Designing a minibinder against a Fusobacteriaceae nucleotidyltransferase domain

Our target was a nucleotidyltransferase domain-containing protein from Fusobacteriaceae, or possibly a single domain of that protein.

This was the target's sequence: MINLNKLEEAKNRLVKEFSPKKIYIFGSYAWGEPNEDSDLDIMVLTKDCKNKIIEMRRGIKALRGIGFPKDIIVESEMEFKKNSKIENRIESDILERGYLIYENTN

The binder was a helical miniprotein of 70 residues, and it began as: SIEEELERRLRAAAERLARRPGVLEYQVMNALGEIADEVGGEEAERLQEKYVAFVMREMRRRRELKRALQ

Predicted complex (target, then binder):
Amino acid sequence: MINLNKLEEAKNRLVKEFSPKKIYIFGSYAWGEPNEDSDLDIMVLTKDCKNKIIEMRRGIKALRGIGFPKDIIVESEMEFKKNSKIENRIESDILERGYLIYENTN
Amino acid sequence: SIEEELERRLRAAAERLARRPGVLEYQVMNALGEIADEVGGEEAERLQEKYVAFVMREMRRRRELKRALQ
Repeated sequence: MINLNKLEEAKNRLVKEFSPKKIYIFGSYAWGEPNEDSDLDIMVLTKDCKNKIIEMRRGIKALRGIGFPKDIIVESEMEFKKNSKIENRIESDILERGYLIYENTN
Repeated sequence: SIEEELERRLRAAAERLARRPGVLEYQVMNALGEIADEVGGEEAERLQEKYVAFVMREMRRRRELKRALQ
């Protein structure tokens, strides 16, 4: 099971790597009943995201050795907003029920 | 070679993921991405893209077949 110290460290690494607009937690940790085998599901919103595979690999590298299972999505704010208006998209669930753990106020 | 071994590992993982019920695209991308990250570089990126595409194509094919049989 992830703890608050590991969550804070993951957030800090992702902020350093991406300078993101927002970071959300979604899935079982946000709206379910997580167990020790549950992945921490993380949505990183950036200004631009031209290649999701490349950006996701940046996130994987940034979190190497973090000590818990995780899955990362990197997406632009524009794409997230567009997709959140579509029923049954994960983005709409994240907007409605996700847990915002970081927001760049600049 | 390192790239040939990476491809064998990605192919094996992709075949397992394609058979996993309920798997989502971002989960496929993350699973294959962790394997590709062990090697890194442009060839690893290309191979990851190739096998993500393979998994997504297999999942679509299976969903279409399942609907056709109902």

The site on the target spanned helix and strand. Ile53, Met56, Arg57, Ile60 and Lys61 lay on the helical side, Lys70, Asp71, Ile72 and Ile73 ran along a strand, and Phe26 and Arg64 sat in loops.

Every structure and every effect on binding here was a computed estimate, and none was measured. At each step, a script made one or two swaps in the best design so far. The starting design could not be placed on the target with any confidence.

The first step changed the binder's asparagine 30 to leucine, in its second helix, and alanine 44 to histidine, in its third. The predicted binding outlook was negative. One swap traded a polar amide for a greasy side chain and the other added a polar ring, but neither the old nor the new design had a reliable placement, so contacts could not explain the loss.

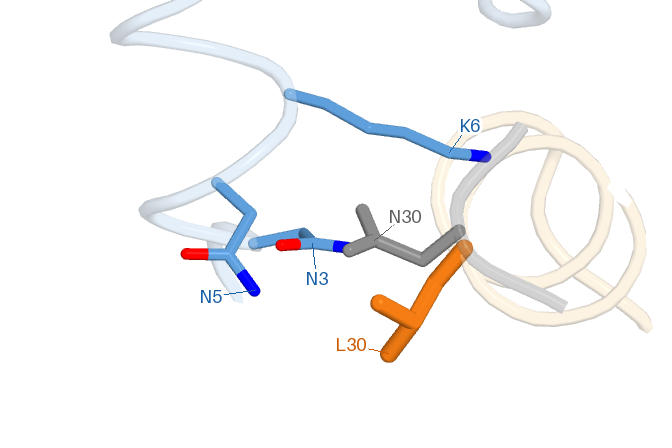
Asparagine 30 to leucine, with the old binder laid onto the new pose, the old side chain in gray, the new one in orange, and target Asn3, Asn5 and Lys6 in blue. Each close-up shows one of several predicted models, with close polar atoms joined by dashes; the text counts only contacts that most of the models share.

Next came glutamine 27 to tyrosine, in the binder's second helix, and glutamate 49 to leucine, in its third. This variant was predicted to bind worse and was dropped. Both swaps added hydrophobic surface, which generally pays off only when it meets a matching patch, and no dependable fit emerged.

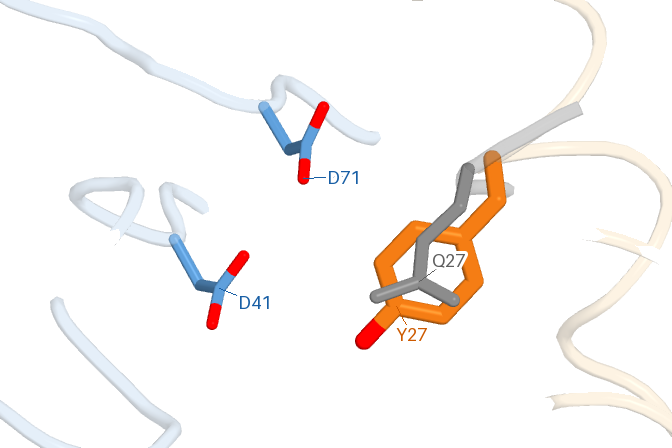
Glutamine 27 to tyrosine, with target Asp41 and Asp71.

Swapping asparagine 30 to glutamate and aspartate 37 to glutamate, both in the binder's second helix, was expected to leave it a weaker binder. The first added a negative charge and the second lengthened an acid already there. Acids might seem suited to a site rich in arginine and lysine, but the binder's position remained uncertain.

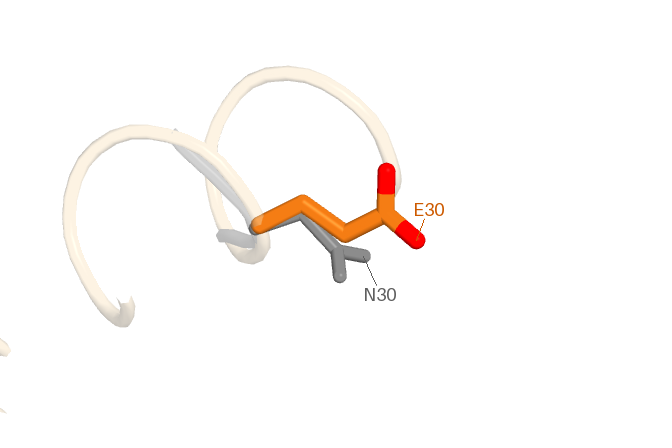
Asparagine 30 to glutamate, with the old binder laid onto the new pose and no target residue close enough to draw.

The fourth step changed glycine 41 to tyrosine, in a binder loop, and glutamine 48 to tyrosine, in the third helix. The modelled complex was likely looser than with the starting design, and it offered no trustworthy contacts. Glycine allows turns that other residues make with difficulty, so the loop may have suffered, though the two swaps could not be judged separately.

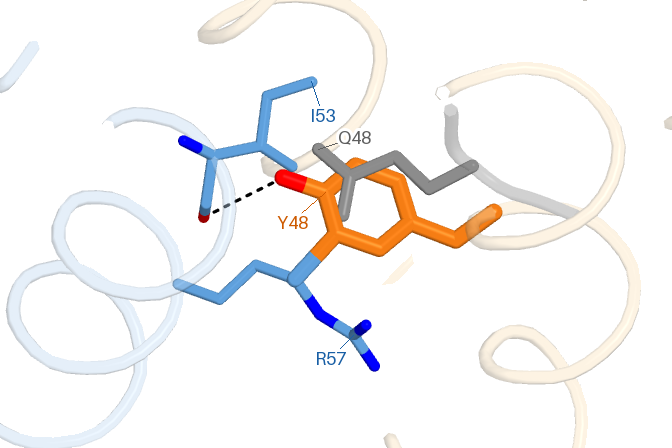
Glutamine 48 to tyrosine, with target Ile53 and Arg57.

Then the binder's second helix took tyrosine 26 to methionine and asparagine 30 to glutamine. The direction of predicted binding was downward. An aromatic ring had become a flexible chain, and an amide had moved one carbon farther out. Without a settled complex, it was unclear which mattered.

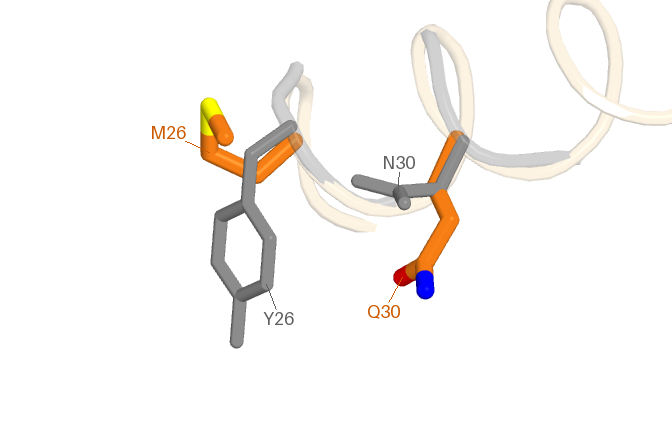
Tyrosine 26 to methionine and asparagine 30 to glutamine, with the old binder laid onto the new pose and no target residue near enough to show.

Changing glutamate 34 to phenylalanine and aspartate 37 to tryptophan yielded a binder predicted to grip the target less firmly. Two acids on neighbouring turns of the second helix had become large rings. That may have removed useful partners for the target's positive charges, but the placement was too doubtful to confirm it.

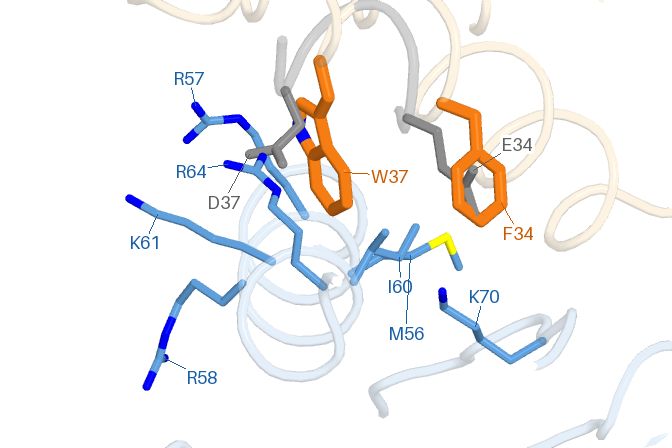
Aspartate 37 to tryptophan and glutamate 34 to phenylalanine, with target residues including Arg57, Ile60, Arg64 and Lys70.

The seventh step paired glutamate 34 to valine, in the binder's second helix, with glutamine 48 to arginine, in its third. The computed outlook for binding was unfavorable, with no clear docking arrangement. Valine is a relatively poor helix former, and both swaps made the binder more positive against a largely basic site. Either effect could have contributed.

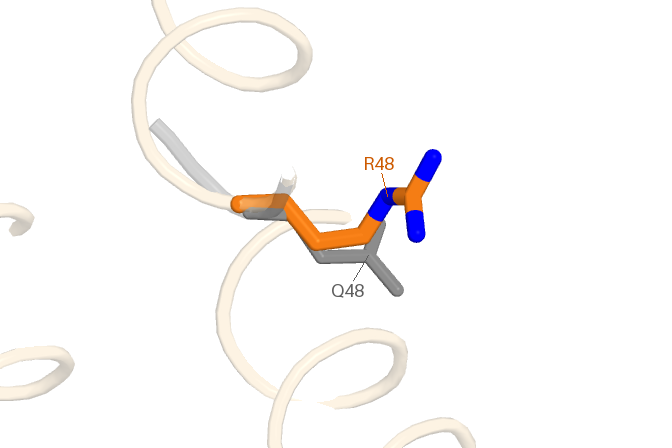
Glutamine 48 to arginine, with the old binder laid onto the new pose and no target residue within drawing range.

The variant with glutamate 34 to serine and glutamate 38 to methionine was expected to bind worse and was set aside. The binder's second helix had exchanged two negative charges for a small hydroxyl group and a flexible, nonpolar chain. There were no reliable contacts from which to read a cause.

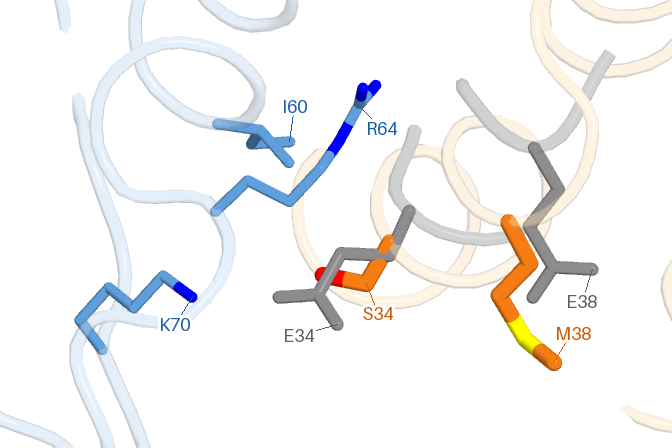
Glutamate 34 to serine and glutamate 38 to methionine, with target Ile60, Arg64 and Lys70.

Swapping the binder's asparagine 30 to tyrosine, on its own, left a weaker predicted binder. This time the loss belonged to a single change. Perhaps this spot on the second helix suited a compact amide better than a bulky ring, although the geometry was still unresolved.

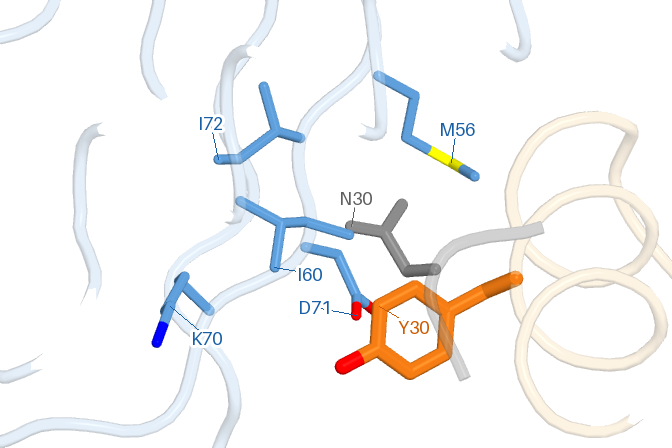
Asparagine 30 to tyrosine, with target Met56, Ile60, Lys70, Asp71 and Ile72.

The tenth step changed the binder's glutamate 34 to lysine. The modelled complex was likely about as tight as before. Where the glutamate had no assignable partners, the lysine formed a hydrogen bond to the backbone of target Lys70 and a salt bridge with target Asp71. Its positive tip suited that acidic spot, but sensible contacts brought no net gain, and the starting design stayed.

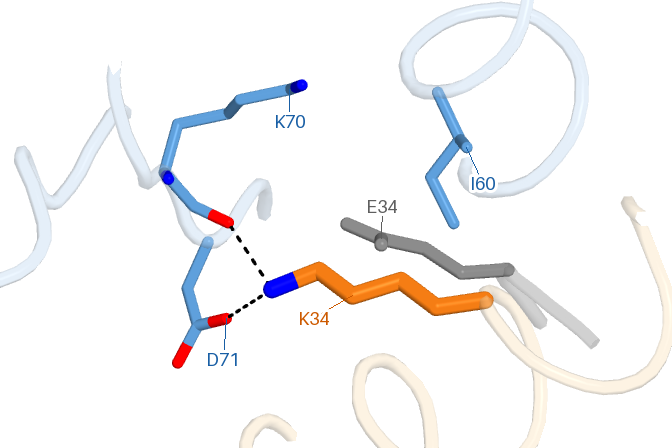
Glutamate 34 to lysine, with target Ile60, Lys70 and Asp71.

Next was glutamate 45 to lysine, in the binder's third helix. Predicted binding moved downward, and neither design had a credible position on the target. Repulsion between the new lysine and the site's basic residues was one possible reason.

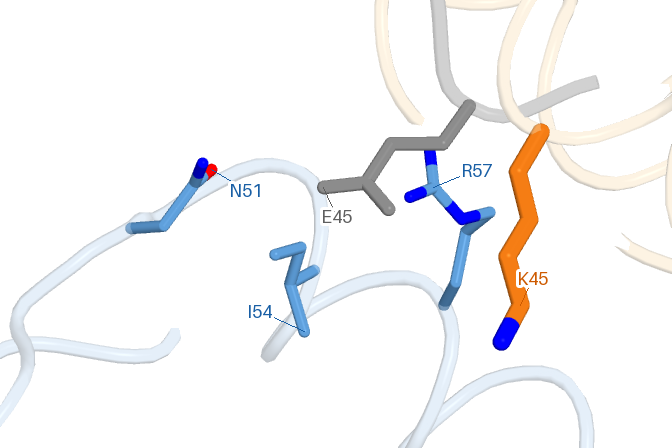
Glutamate 45 to lysine, with target Asn51, Ile54 and Arg57.

Changing that same glutamate 45 to glutamine yielded a binder expected to grip about as firmly as the starting design, and the swap was not kept. The glutamine rested against target Ile54, whereas the glutamate's surroundings had been uncertain. Together, these two steps suggested that the position tolerated a neutral side chain better than a positive one.

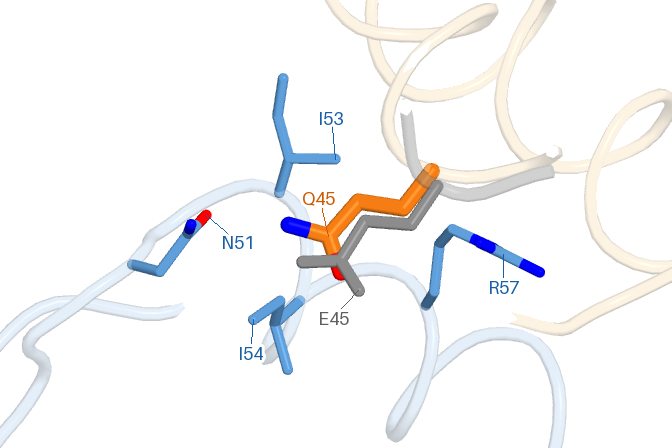
Glutamate 45 to glutamine, with target Asn51, Ile53, Ile54 and Arg57.

The thirteenth step changed asparagine 30 to lysine and glutamate 49 to arginine, in the binder's second and third helices. The predicted binding outlook was negative. Both swaps added positive charge, which may have sat poorly with this site, but no firm placement was available to test that idea.

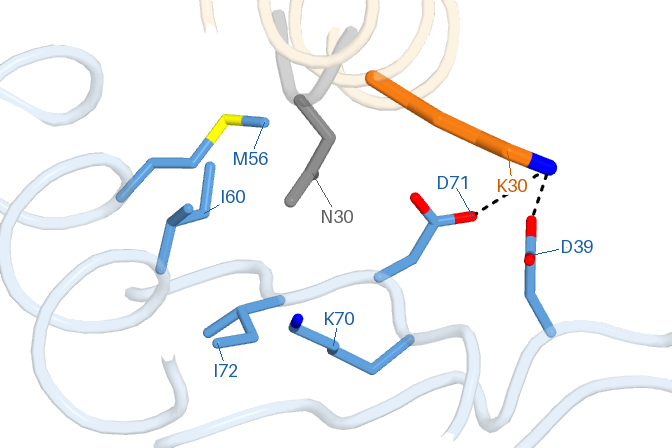
Asparagine 30 to lysine, with target Asp39, Met56, Ile60, Lys70, Asp71 and Ile72.

The variant with alanine 36 to aspartate and aspartate 37 to histidine showed no real gain or loss in predicted binding. In effect, an acid had shifted one place along the binder's second helix. Neither old residue had known contacts; now Asp36 found no lasting partner, and His37 only grazed target Arg57. The starting design remained the best design so far.

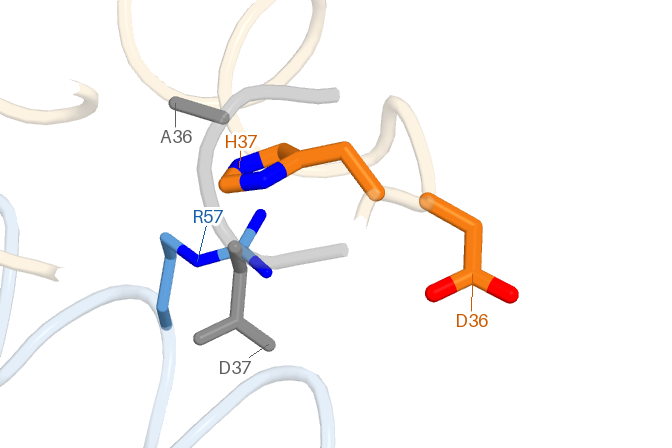
Aspartate 37 to histidine and alanine 36 to aspartate, with target Arg57 and the old binder laid onto the new pose.

Swapping glutamate 49 to valine and valine 55 to alanine, both in the binder's third helix, gave a stronger predicted binder, and both were carried forward. In place of the uncertain starting arrangement, binder Val49 now lay against target Ile53, while binder Ala55 made no consistent contact. A small hydrophobic side chain plausibly suited that isoleucine better than an acid did, but neither swap was tested alone.

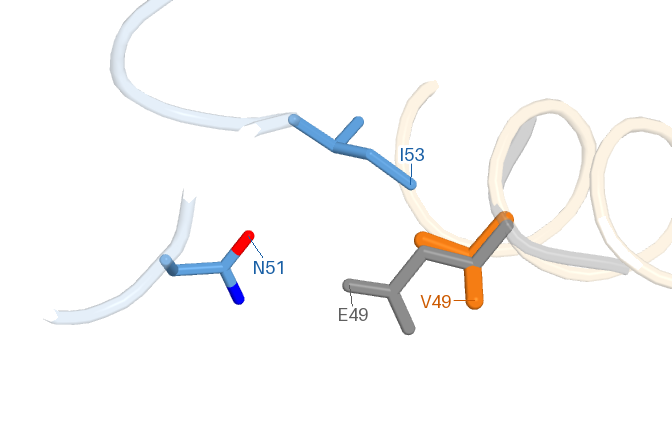
Glutamate 49 to valine, with target Asn51 and Ile53.

On that new background came leucine 6 to alanine, in the binder's first helix, and leucine 24 to glutamate, in a loop. The modelled complex was likely tighter, and this became the best design so far. Neither position held a stable contact with the target before or after, and binder Tyr26 actually lost its hydrogen bond and packing with target Asp41. The contacts did not explain the gain, which may have come indirectly through the binder's fold.

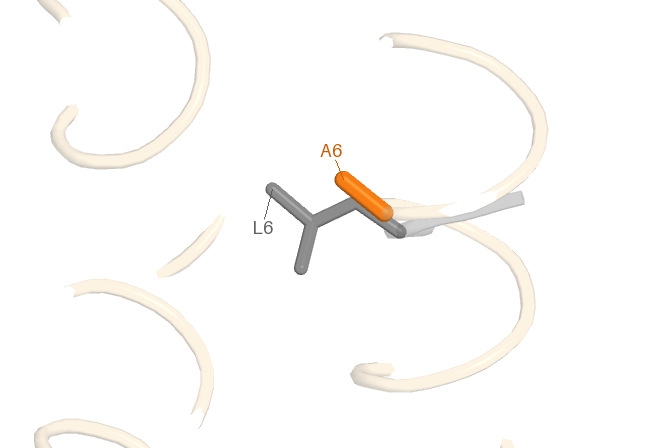
Leucine 6 to alanine, with no target residue close enough to draw.

The seventeenth step changed glycine 33 to phenylalanine and aspartate 37 to glutamate, in the binder's second helix. Predicted binding went sharply downward, and both were discarded. Beforehand, Gly33 had just brushed target Arg57 and Ile60, while Asp37 leaned on target Ile60 and formed a salt bridge with target Arg64. Afterward, the binder could no longer be placed reliably. A ring in the space of a glycine may have wedged the proteins apart, though the longer acid could have shared the blame.

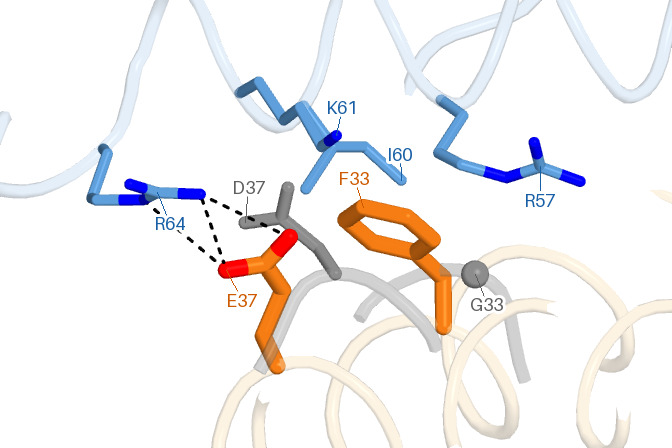
Aspartate 37 to glutamate and glycine 33 to phenylalanine, with target Arg57, Ile60, Lys61 and Arg64.

Changing glutamine 48 to tryptophan, in the third helix, yielded a binder predicted to grip far more firmly than the best design so far, and the swap was kept. Both side chains packed against target Ile53 and Arg57, but the broad indole ring presumably covered them better, since it suits both a hydrocarbon surface and an arginine's flat, charged end. The rest of the interface shifted too. Binder Asn30 gained packing with target Ile60, and the backbone of binder Gly33 gained a hydrogen bond to target Arg57. Binder Asp37 moved its salt bridge from target Arg64 to Arg57 and left target Ile60, while binder Met29 lost contact with target Lys52.

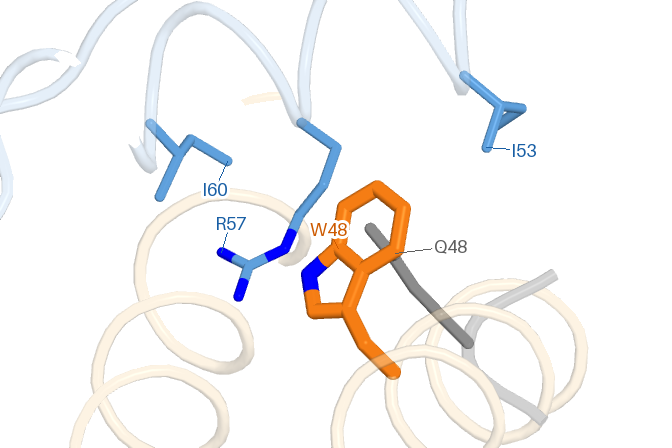
Glutamine 48 to tryptophan, with target Ile53, Arg57 and Ile60.

That design was the best overall, with a confidently modelled interface and far better predicted binding than the start. It carried leucine 6 to alanine, leucine 24 to glutamate, glutamine 48 to tryptophan, glutamate 49 to valine and valine 55 to alanine.

This was its sequence: SIEEEAERRLRAAAERLARRPGVEEYQVMNALGEIADEVGGEEAERLWVKYVAFAMREMRRRRELKRALQ

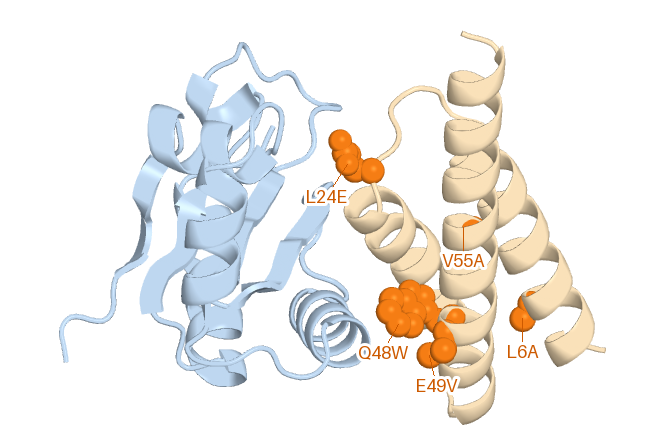
The whole final complex, with the target in pale blue, the binder in pale orange, and the side chains that differ from the start as orange spheres.

So what did this target want from a binder? The predictions favored an interface carried by the second and third helices. The clearest preference was for tryptophan at binder position 48, against target Ile53 and Arg57. The binder's aromatic Tyr26 packed with target Phe26, Asp71 and Ile73, and its hydrophobic Met29 with target Met56. Its compact Asn30 nestled among target Ile60, Asp71 and Ile72 and hydrogen-bonded to the Ile72 backbone, while its tiny Gly33 offered a backbone hydrogen bond to target Arg57.

Around that packing, the favored design met the target's bases with acids. Binder Glu34 paired with target Lys70, binder Asp37 paired with target Arg57 while resting against Arg64, and binder Glu45 bridged target Arg57 and Lys61. There was some latitude, since lysine at 34 and glutamine at 45 were each tolerated in the starting design. The swaps at binder positions 6, 24, 49 and 55 were supported only as pairs, and none was among the final interface's contacts.

The predictions argued against tyrosine at binder position 30 and lysine at 45, each tested alone, and every other variant that replaced Asn30 also fared worse. Less directly, they warned against bulk at 33 and against trading the second helix's acids for hydrophobic side chains. They favored keeping 30 and 33 small, keeping acids opposite the target's positive charges, and placing a broad indole ring at 48.